Swapping residues in a nanobody against a Deinococcus SH3 protein

The target is the ligand-binding protein SH3 from Deinococcus, possibly just one domain of it: MKRFLMLAVLLSTAAQAATGVMTSNVNLRRTASASGIVLTVIPKGTSLTVACTGSWCRTTYKGQSGYVAKSLVRMQTATTSLSTPPQPAQRAEVVYANCTAAKAAGAAPIMRGQPGYRPKLDRDNDGVACE

The starting nanobody, numbered sequentially rather than by an antibody scheme: QVQLVESGGGMVQPGGSLRLSCAASGFTIYEYDMAWVRRAPGKGPEWVSTIFAFTSITYYADSVKGRFTISRDNAKNTLYLQMNSLKPEDTALYYCARGNPSYGFFSGRAYDYWGQGTQVTVSS

All structures and effects here come from a computer prediction of the interface, and none has been confirmed by experiment.

What does S102N do in the nanobody's CDR3? Each trial is compared with the reference, the best design so far, which for now is the starting sequence. That design has no reliable placement on the target, so the partners of Ser102 are unknown. Computed binding goes down. The variant cannot be placed either, leaving the cost of the larger amide side chain unexplained.

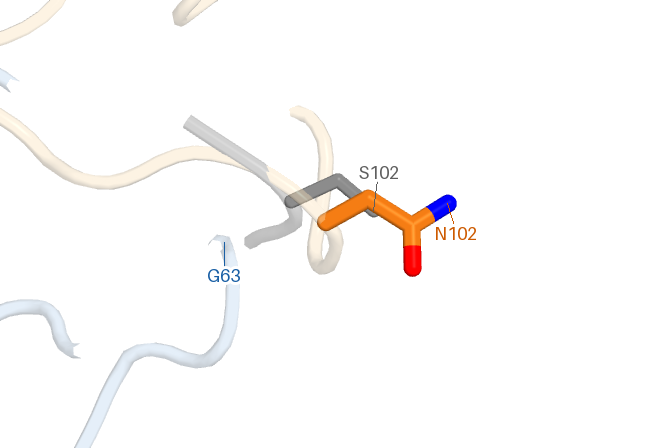
S102N is shown with target Gly63, with the old side chain in gray, the new one in orange and the target in blue. Only one of the repeated predictions is pictured each time, with dashes for its possible hydrogen bonds; a bond that most other predictions lack is treated as absent in the text.

How does F106Y, also in CDR3, fare? Phe106 has no dependable contacts in the reference, and the swap adds only a hydroxyl to its ring. The variant ranks lower. Its position on the target is uncertain too, so the loss cannot be traced to a particular neighbor.

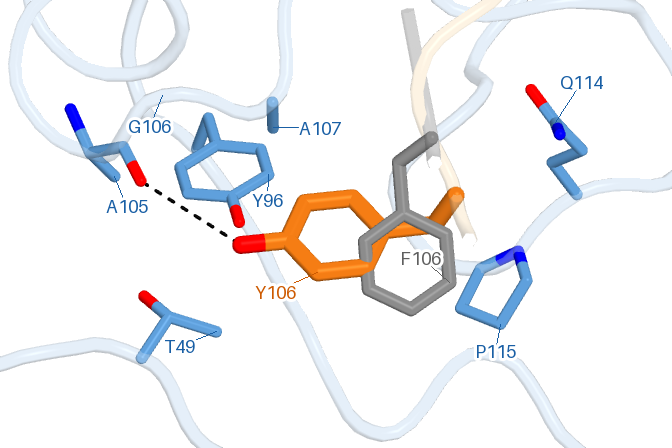
F106Y is shown with target Thr49, Tyr96, Ala105, Gly106, Ala107, Gln114 and Pro115.

What happens when R109I removes a charge from CDR3? The long, positive Arg109, whose partners are unknown, gives way to a branched hydrocarbon. The predicted effect is negative. No trustworthy complex emerges to show whether charge or shape is responsible.

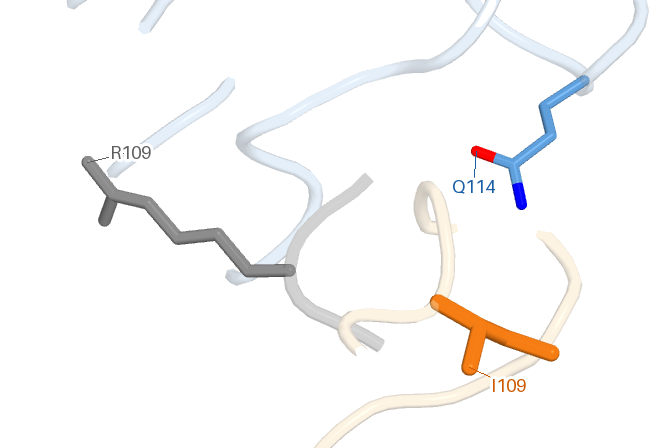
R109I is shown with target Gln114, the old binder laid onto the new pose.

Does the extra methyl group of S56T matter? Ser56 lies in CDR2 and has no contacts that can be assigned. The swap is predicted to be harmless, ranking about level with the reference, which is kept. The variant remains unplaced, and the tie may simply reflect how alike these two small hydroxyl side chains are.

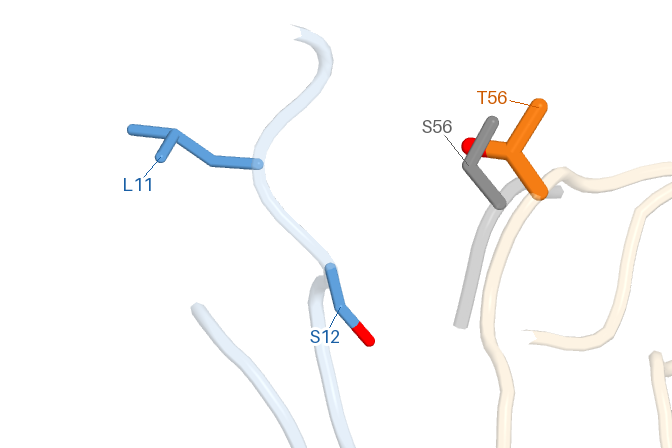
S56T is shown with target Leu11 and Ser12.

What about D33W in CDR1? The swap replaces the short, acidic Asp33, its contacts likewise undefined, with the largest aromatic side chain. Computed binding goes down. Either the lost charge or the added bulk could be at fault, but there is no credible arrangement in which to check.

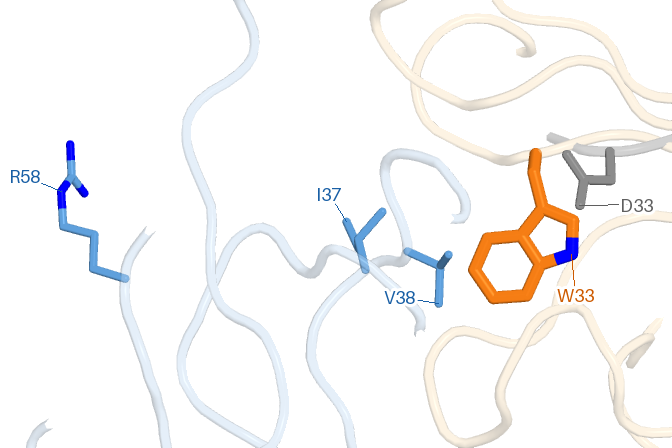
D33W is shown with target Ile37, Val38 and Arg58.

How does CDR2 respond to A53G/S56D/I57V? Ala53 and Ile57 each lose a carbon, while Ser56 becomes an acid; none has known partners in the reference. The combination is predicted to be harmful. The binder still finds no definite position, and the three effects cannot be separated.

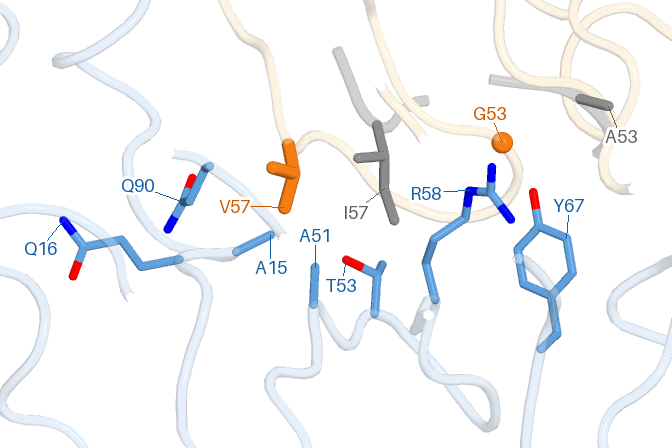
I57V and A53G are shown with target Ala15, Gln16, Ala51, Thr53, Arg58, Tyr67 and Gln90.

What comes of F54D/P101Q/G108Y? This trial trades the ring of Phe54 in CDR2 for an acid, and replaces rigid Pro101 and flexible Gly108 in CDR3, all without established contacts. The variant ranks lower, so the starting sequence remains the reference. With no reliable complex, no single swap can be blamed.

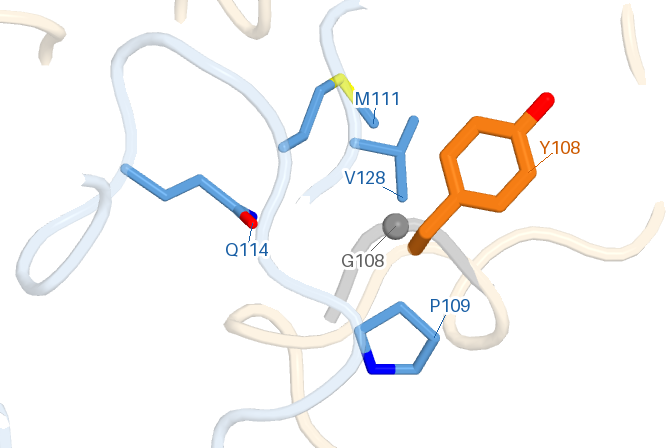
G108Y is shown with target Pro109, Met111, Gln114 and Val128.

What does Y59M/Y103H/G104N do? Tyr59 belongs to CDR2, Tyr103 and Gly104 belong to CDR3, and their partners are unknown. Computed binding goes up, and this design becomes the reference. The nanobody now takes a definite position on the target. Its Met59 rests against target Pro115, and its His103 grazes target Thr60 and Ser65. Its Asn104 lies against target Thr60 and Gly106, forming a hydrogen bond to the backbone of the latter. Any of these contacts might help settle the loops, but this trial alone cannot divide the credit.

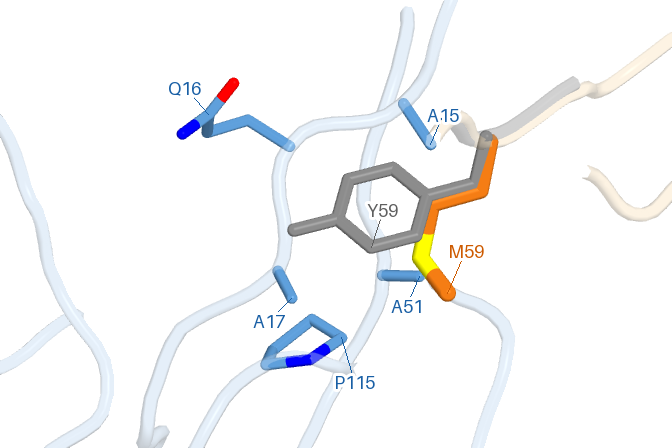
Y59M is shown with target Ala15, Gln16, Ala17, Ala51 and Pro115.

What if M59Y restores just the original CDR2 residue? In the reference, Met59 touches target Pro115. The predicted effect is negative, so methionine stays. Tyr59 keeps that contact and also reaches target Ala15 and Ala17, but a hydrogen bond between the binder's framework Lys65 and target Gln16 disappears. This single swap shows that methionine is favored here, perhaps because a flexible chain adapts to the small nonpolar patch better than a rigid ring. Touching more residues need not mean fitting better.

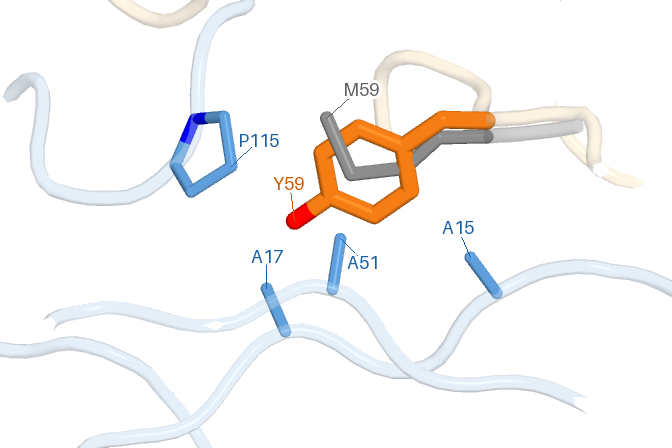
M59Y is shown with target Ala15, Ala17, Ala51 and Pro115.

How does N104L affect CDR3? Asn104 sits against target Thr60 and Gly106 and is hydrogen-bonded to that glycine's backbone. Computed binding goes down sharply. The variant can no longer be placed reliably, so it offers no new contacts to inspect. Leucine cannot make the side-chain hydrogen bond, but it is also bulkier, and its forked end may simply fit poorly so close to the target's backbone.

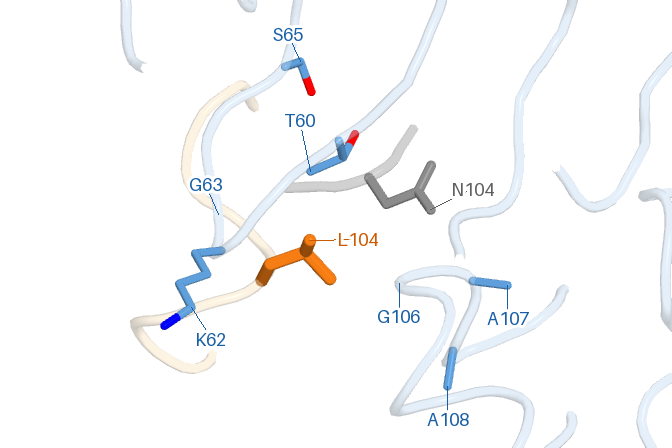
N104L is shown with target Thr60, Lys62, Gly63, Ser65, Gly106, Ala107 and Ala108, the variant laid onto the earlier design's pose.

What is the effect of F54L in CDR2? Phe54 lies against target Arg30 and Thr31, and leucine keeps the position hydrophobic while removing the ring. The variant ranks far lower and loses its defined position on the target. A flat aromatic face can interact favorably with arginine's charged group, so the likely lesson is that hydrophobic character alone is not enough here.

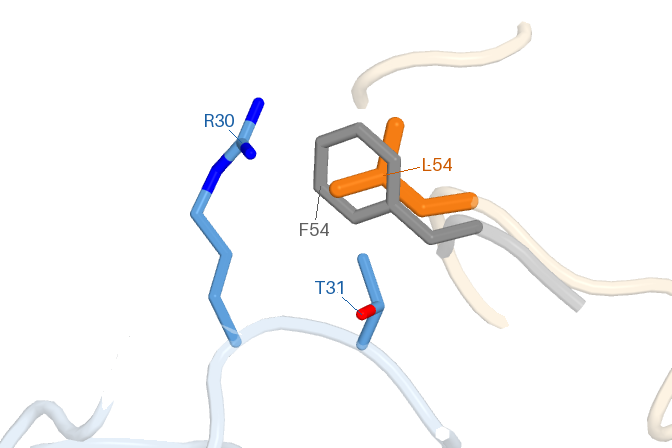
F54L is shown with target Arg30 and Thr31.

What does proline do in CDR3, with N104P? The residue replaced is again Asn104, which touches target Thr60 and Gly106 and bonds to the glycine's backbone. The swap is predicted to be helpful and is carried forward in the new reference. Pro104 touches the same two residues without the hydrogen bond. The binder's Phe105 gains a contact with target Thr59, while its Lys65 loses the bond to target Gln16. Neither lost bond appears essential. Proline is compact and restricts the backbone, so it may hold the loop in a suitable shape while fitting where leucine does not.

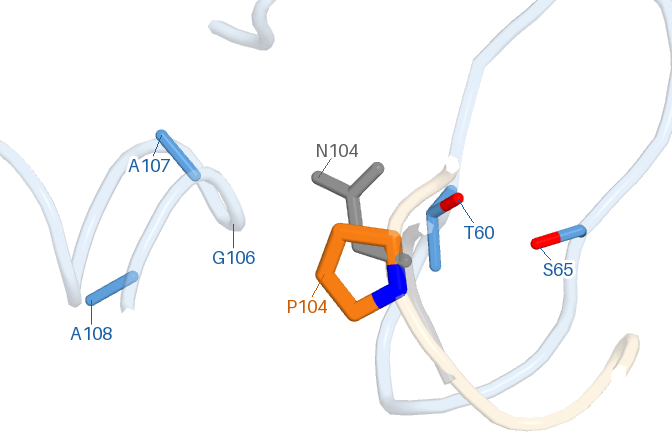
N104P is shown with target Thr60, Ser65, Gly106, Ala107 and Ala108.

What happens when F54E puts a negative charge into CDR2? Phe54 still rests on target Thr31 and the positively charged target Arg30. The predicted effect is strongly negative. No dependable complex remains, so there is no sign of a salt bridge. As with leucine, the missing ring is the probable cause, and an opposite charge near arginine does not seem to make up for it.

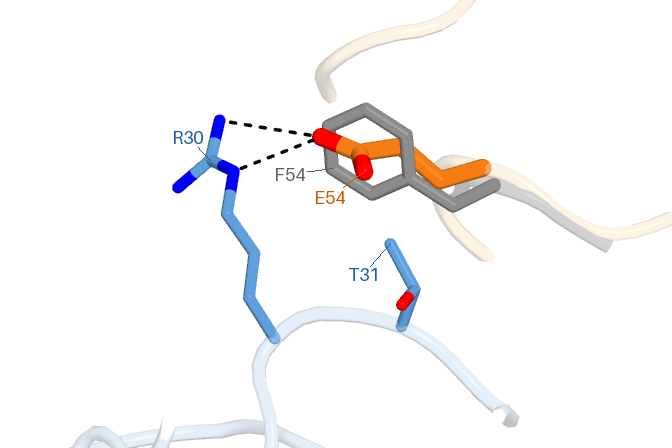
F54E is shown with target Arg30 and Thr31.

How does S56G/F106L/G108S fare? In CDR2, Ser56 only brushes target Leu11, Ser12 and Thr13. In CDR3, Phe106 nestles against target Thr49, Ala107 and Pro115, while the backbone of Gly108 forms hydrogen bonds with target Gln114 and with the backbone of target Pro109. Computed binding goes down steeply, and the binder's placement becomes uncertain. Removing the ring or crowding the glycine's close approach could each explain this, though none of the three swaps is tested alone.

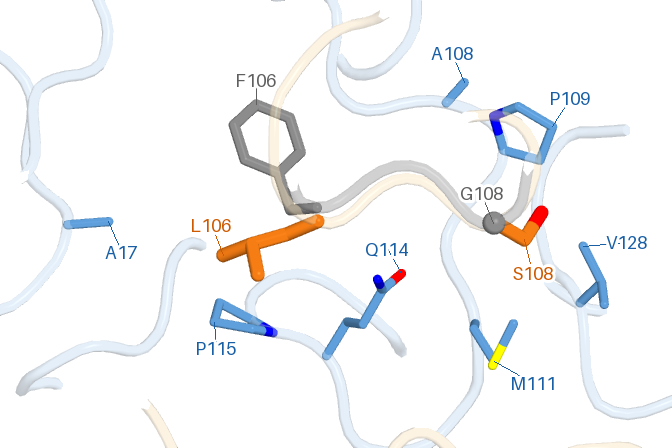
F106L and G108S are shown with target Ala17, Ala108, Pro109, Met111, Gln114, Pro115 and Val128.

What if H103Y returns a CDR3 position to its starting residue? In the current reference, His103 forms a hydrogen bond through its backbone to target Ser65. The variant ranks far higher and becomes the reference. Tyr103 makes the same backbone bond. Elsewhere, the binder's Lys65 regains its bond to target Gln16, and its Phe105 loses touch with target Thr59. These small shifts do not readily explain so large a gain; tyrosine may act indirectly by supporting the loop's shape. Histidine arrived within a favorable triple swap, which shows why each member of such a set deserves its own test.

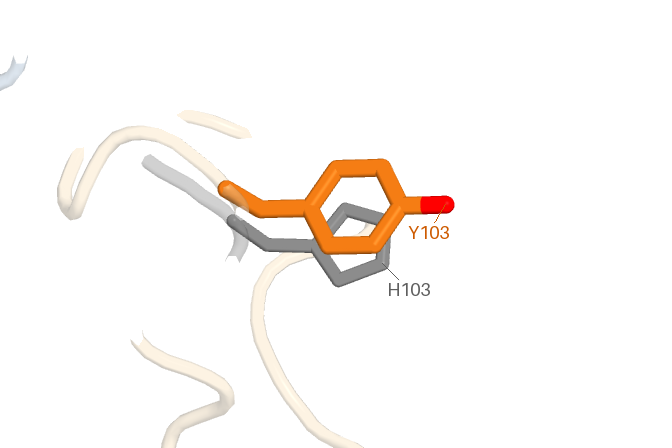
H103Y is shown with no target residue close enough to be drawn.

What does F54D do on its own? Earlier it came with two other swaps, whereas here it is the only change and replaces a CDR2 ring that contacts target Arg30 and Thr31. It is predicted to be very harmful. Asp54 still touches target Thr31 but loses target Arg30, despite their opposite charges. Together with the leucine and glutamate results, this suggests that the site favors the breadth and flat face of an aromatic ring.

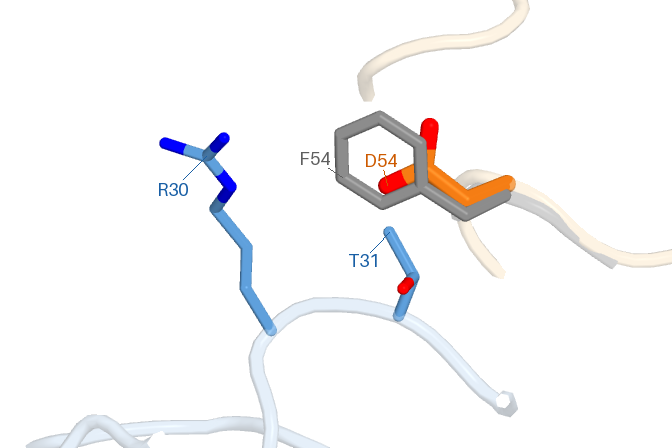
F54D is shown with target Arg30 and Thr31.

What follows when S107M lengthens a CDR3 side chain? Ser107 sits against target Ala107, and its backbone is hydrogen-bonded to target Gln114. Computed binding goes down by a wide margin. Met107 touches target Ala108 and Pro109 instead, and the backbone bonds from binder positions 107 and 108 to target Gln114 both vanish. The binder's framework Pro45 also parts from target Val128. The longer side chain probably pushes the loop out of its close fit, with effects that reach the framework.

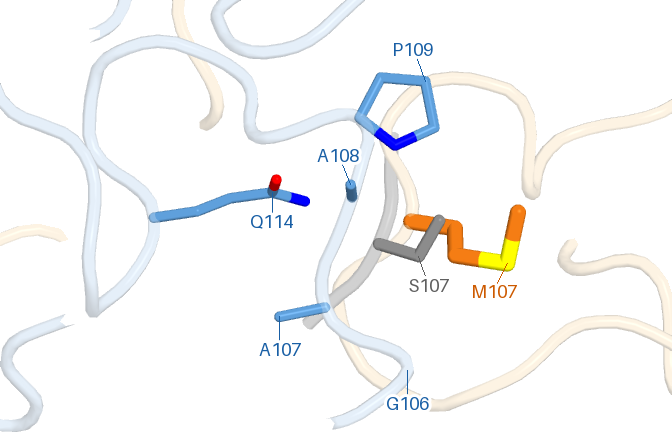
S107M is shown with target Gly106, Ala107, Ala108, Pro109 and Gln114.

The best design overall carries Y59M/G104P, with position 103 back at its original tyrosine. It ranks far higher than the start in predicted binding, and its interface is modelled with confidence.

Its sequence is: QVQLVESGGGMVQPGGSLRLSCAASGFTIYEYDMAWVRRAPGKGPEWVSTIFAFTSITMYADSVKGRFTISRDNAKNTLYLQMNSLKPEDTALYYCARGNPSYPFFSGRAYDYWGQGTQVTVSS

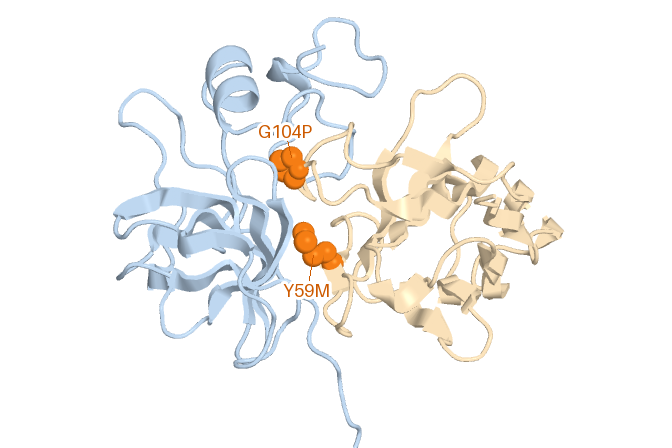
The whole final complex is shown with the target in pale blue, the binder in pale orange and the side chains changed by Y59M/G104P as orange spheres.

What, then, does this target want from a binder? The predictions favor a CDR3 that lies close enough to bond through its backbone: binder Pro101 and Tyr103 to target Ser65, binder Ser107 and Gly108 to target Gln114, and that same glycine to target Pro109. They prefer tyrosine to histidine at 103, compact proline at 104 and small serine at 107. Between these, the binder's Phe105 covers target Val50, Ala51 and Arg58, and its Phe106 meets target Thr49, Ala107 and Pro115.

In CDR2, the predictions favor an aromatic ring at 54, against target Arg30 and Thr31, and flexible methionine at 59, among target Ala15, Ala17, Ala51 and Pro115. In CDR1, Asp33 forms a modelled salt bridge with target Arg58, which argues for keeping an acid there. The framework also takes part, with Val37, Pro45, Glu46 and Trp47 lying along the target stretch from Met111 to Gln114, although no trial tests those positions.

The predictions most clearly disfavor leucine or an acid at binder position 54, leucine at 104 and methionine at 107. Taken together, they favor keeping the aromatic contacts and using compact side chains where CDR3 runs closest to the target.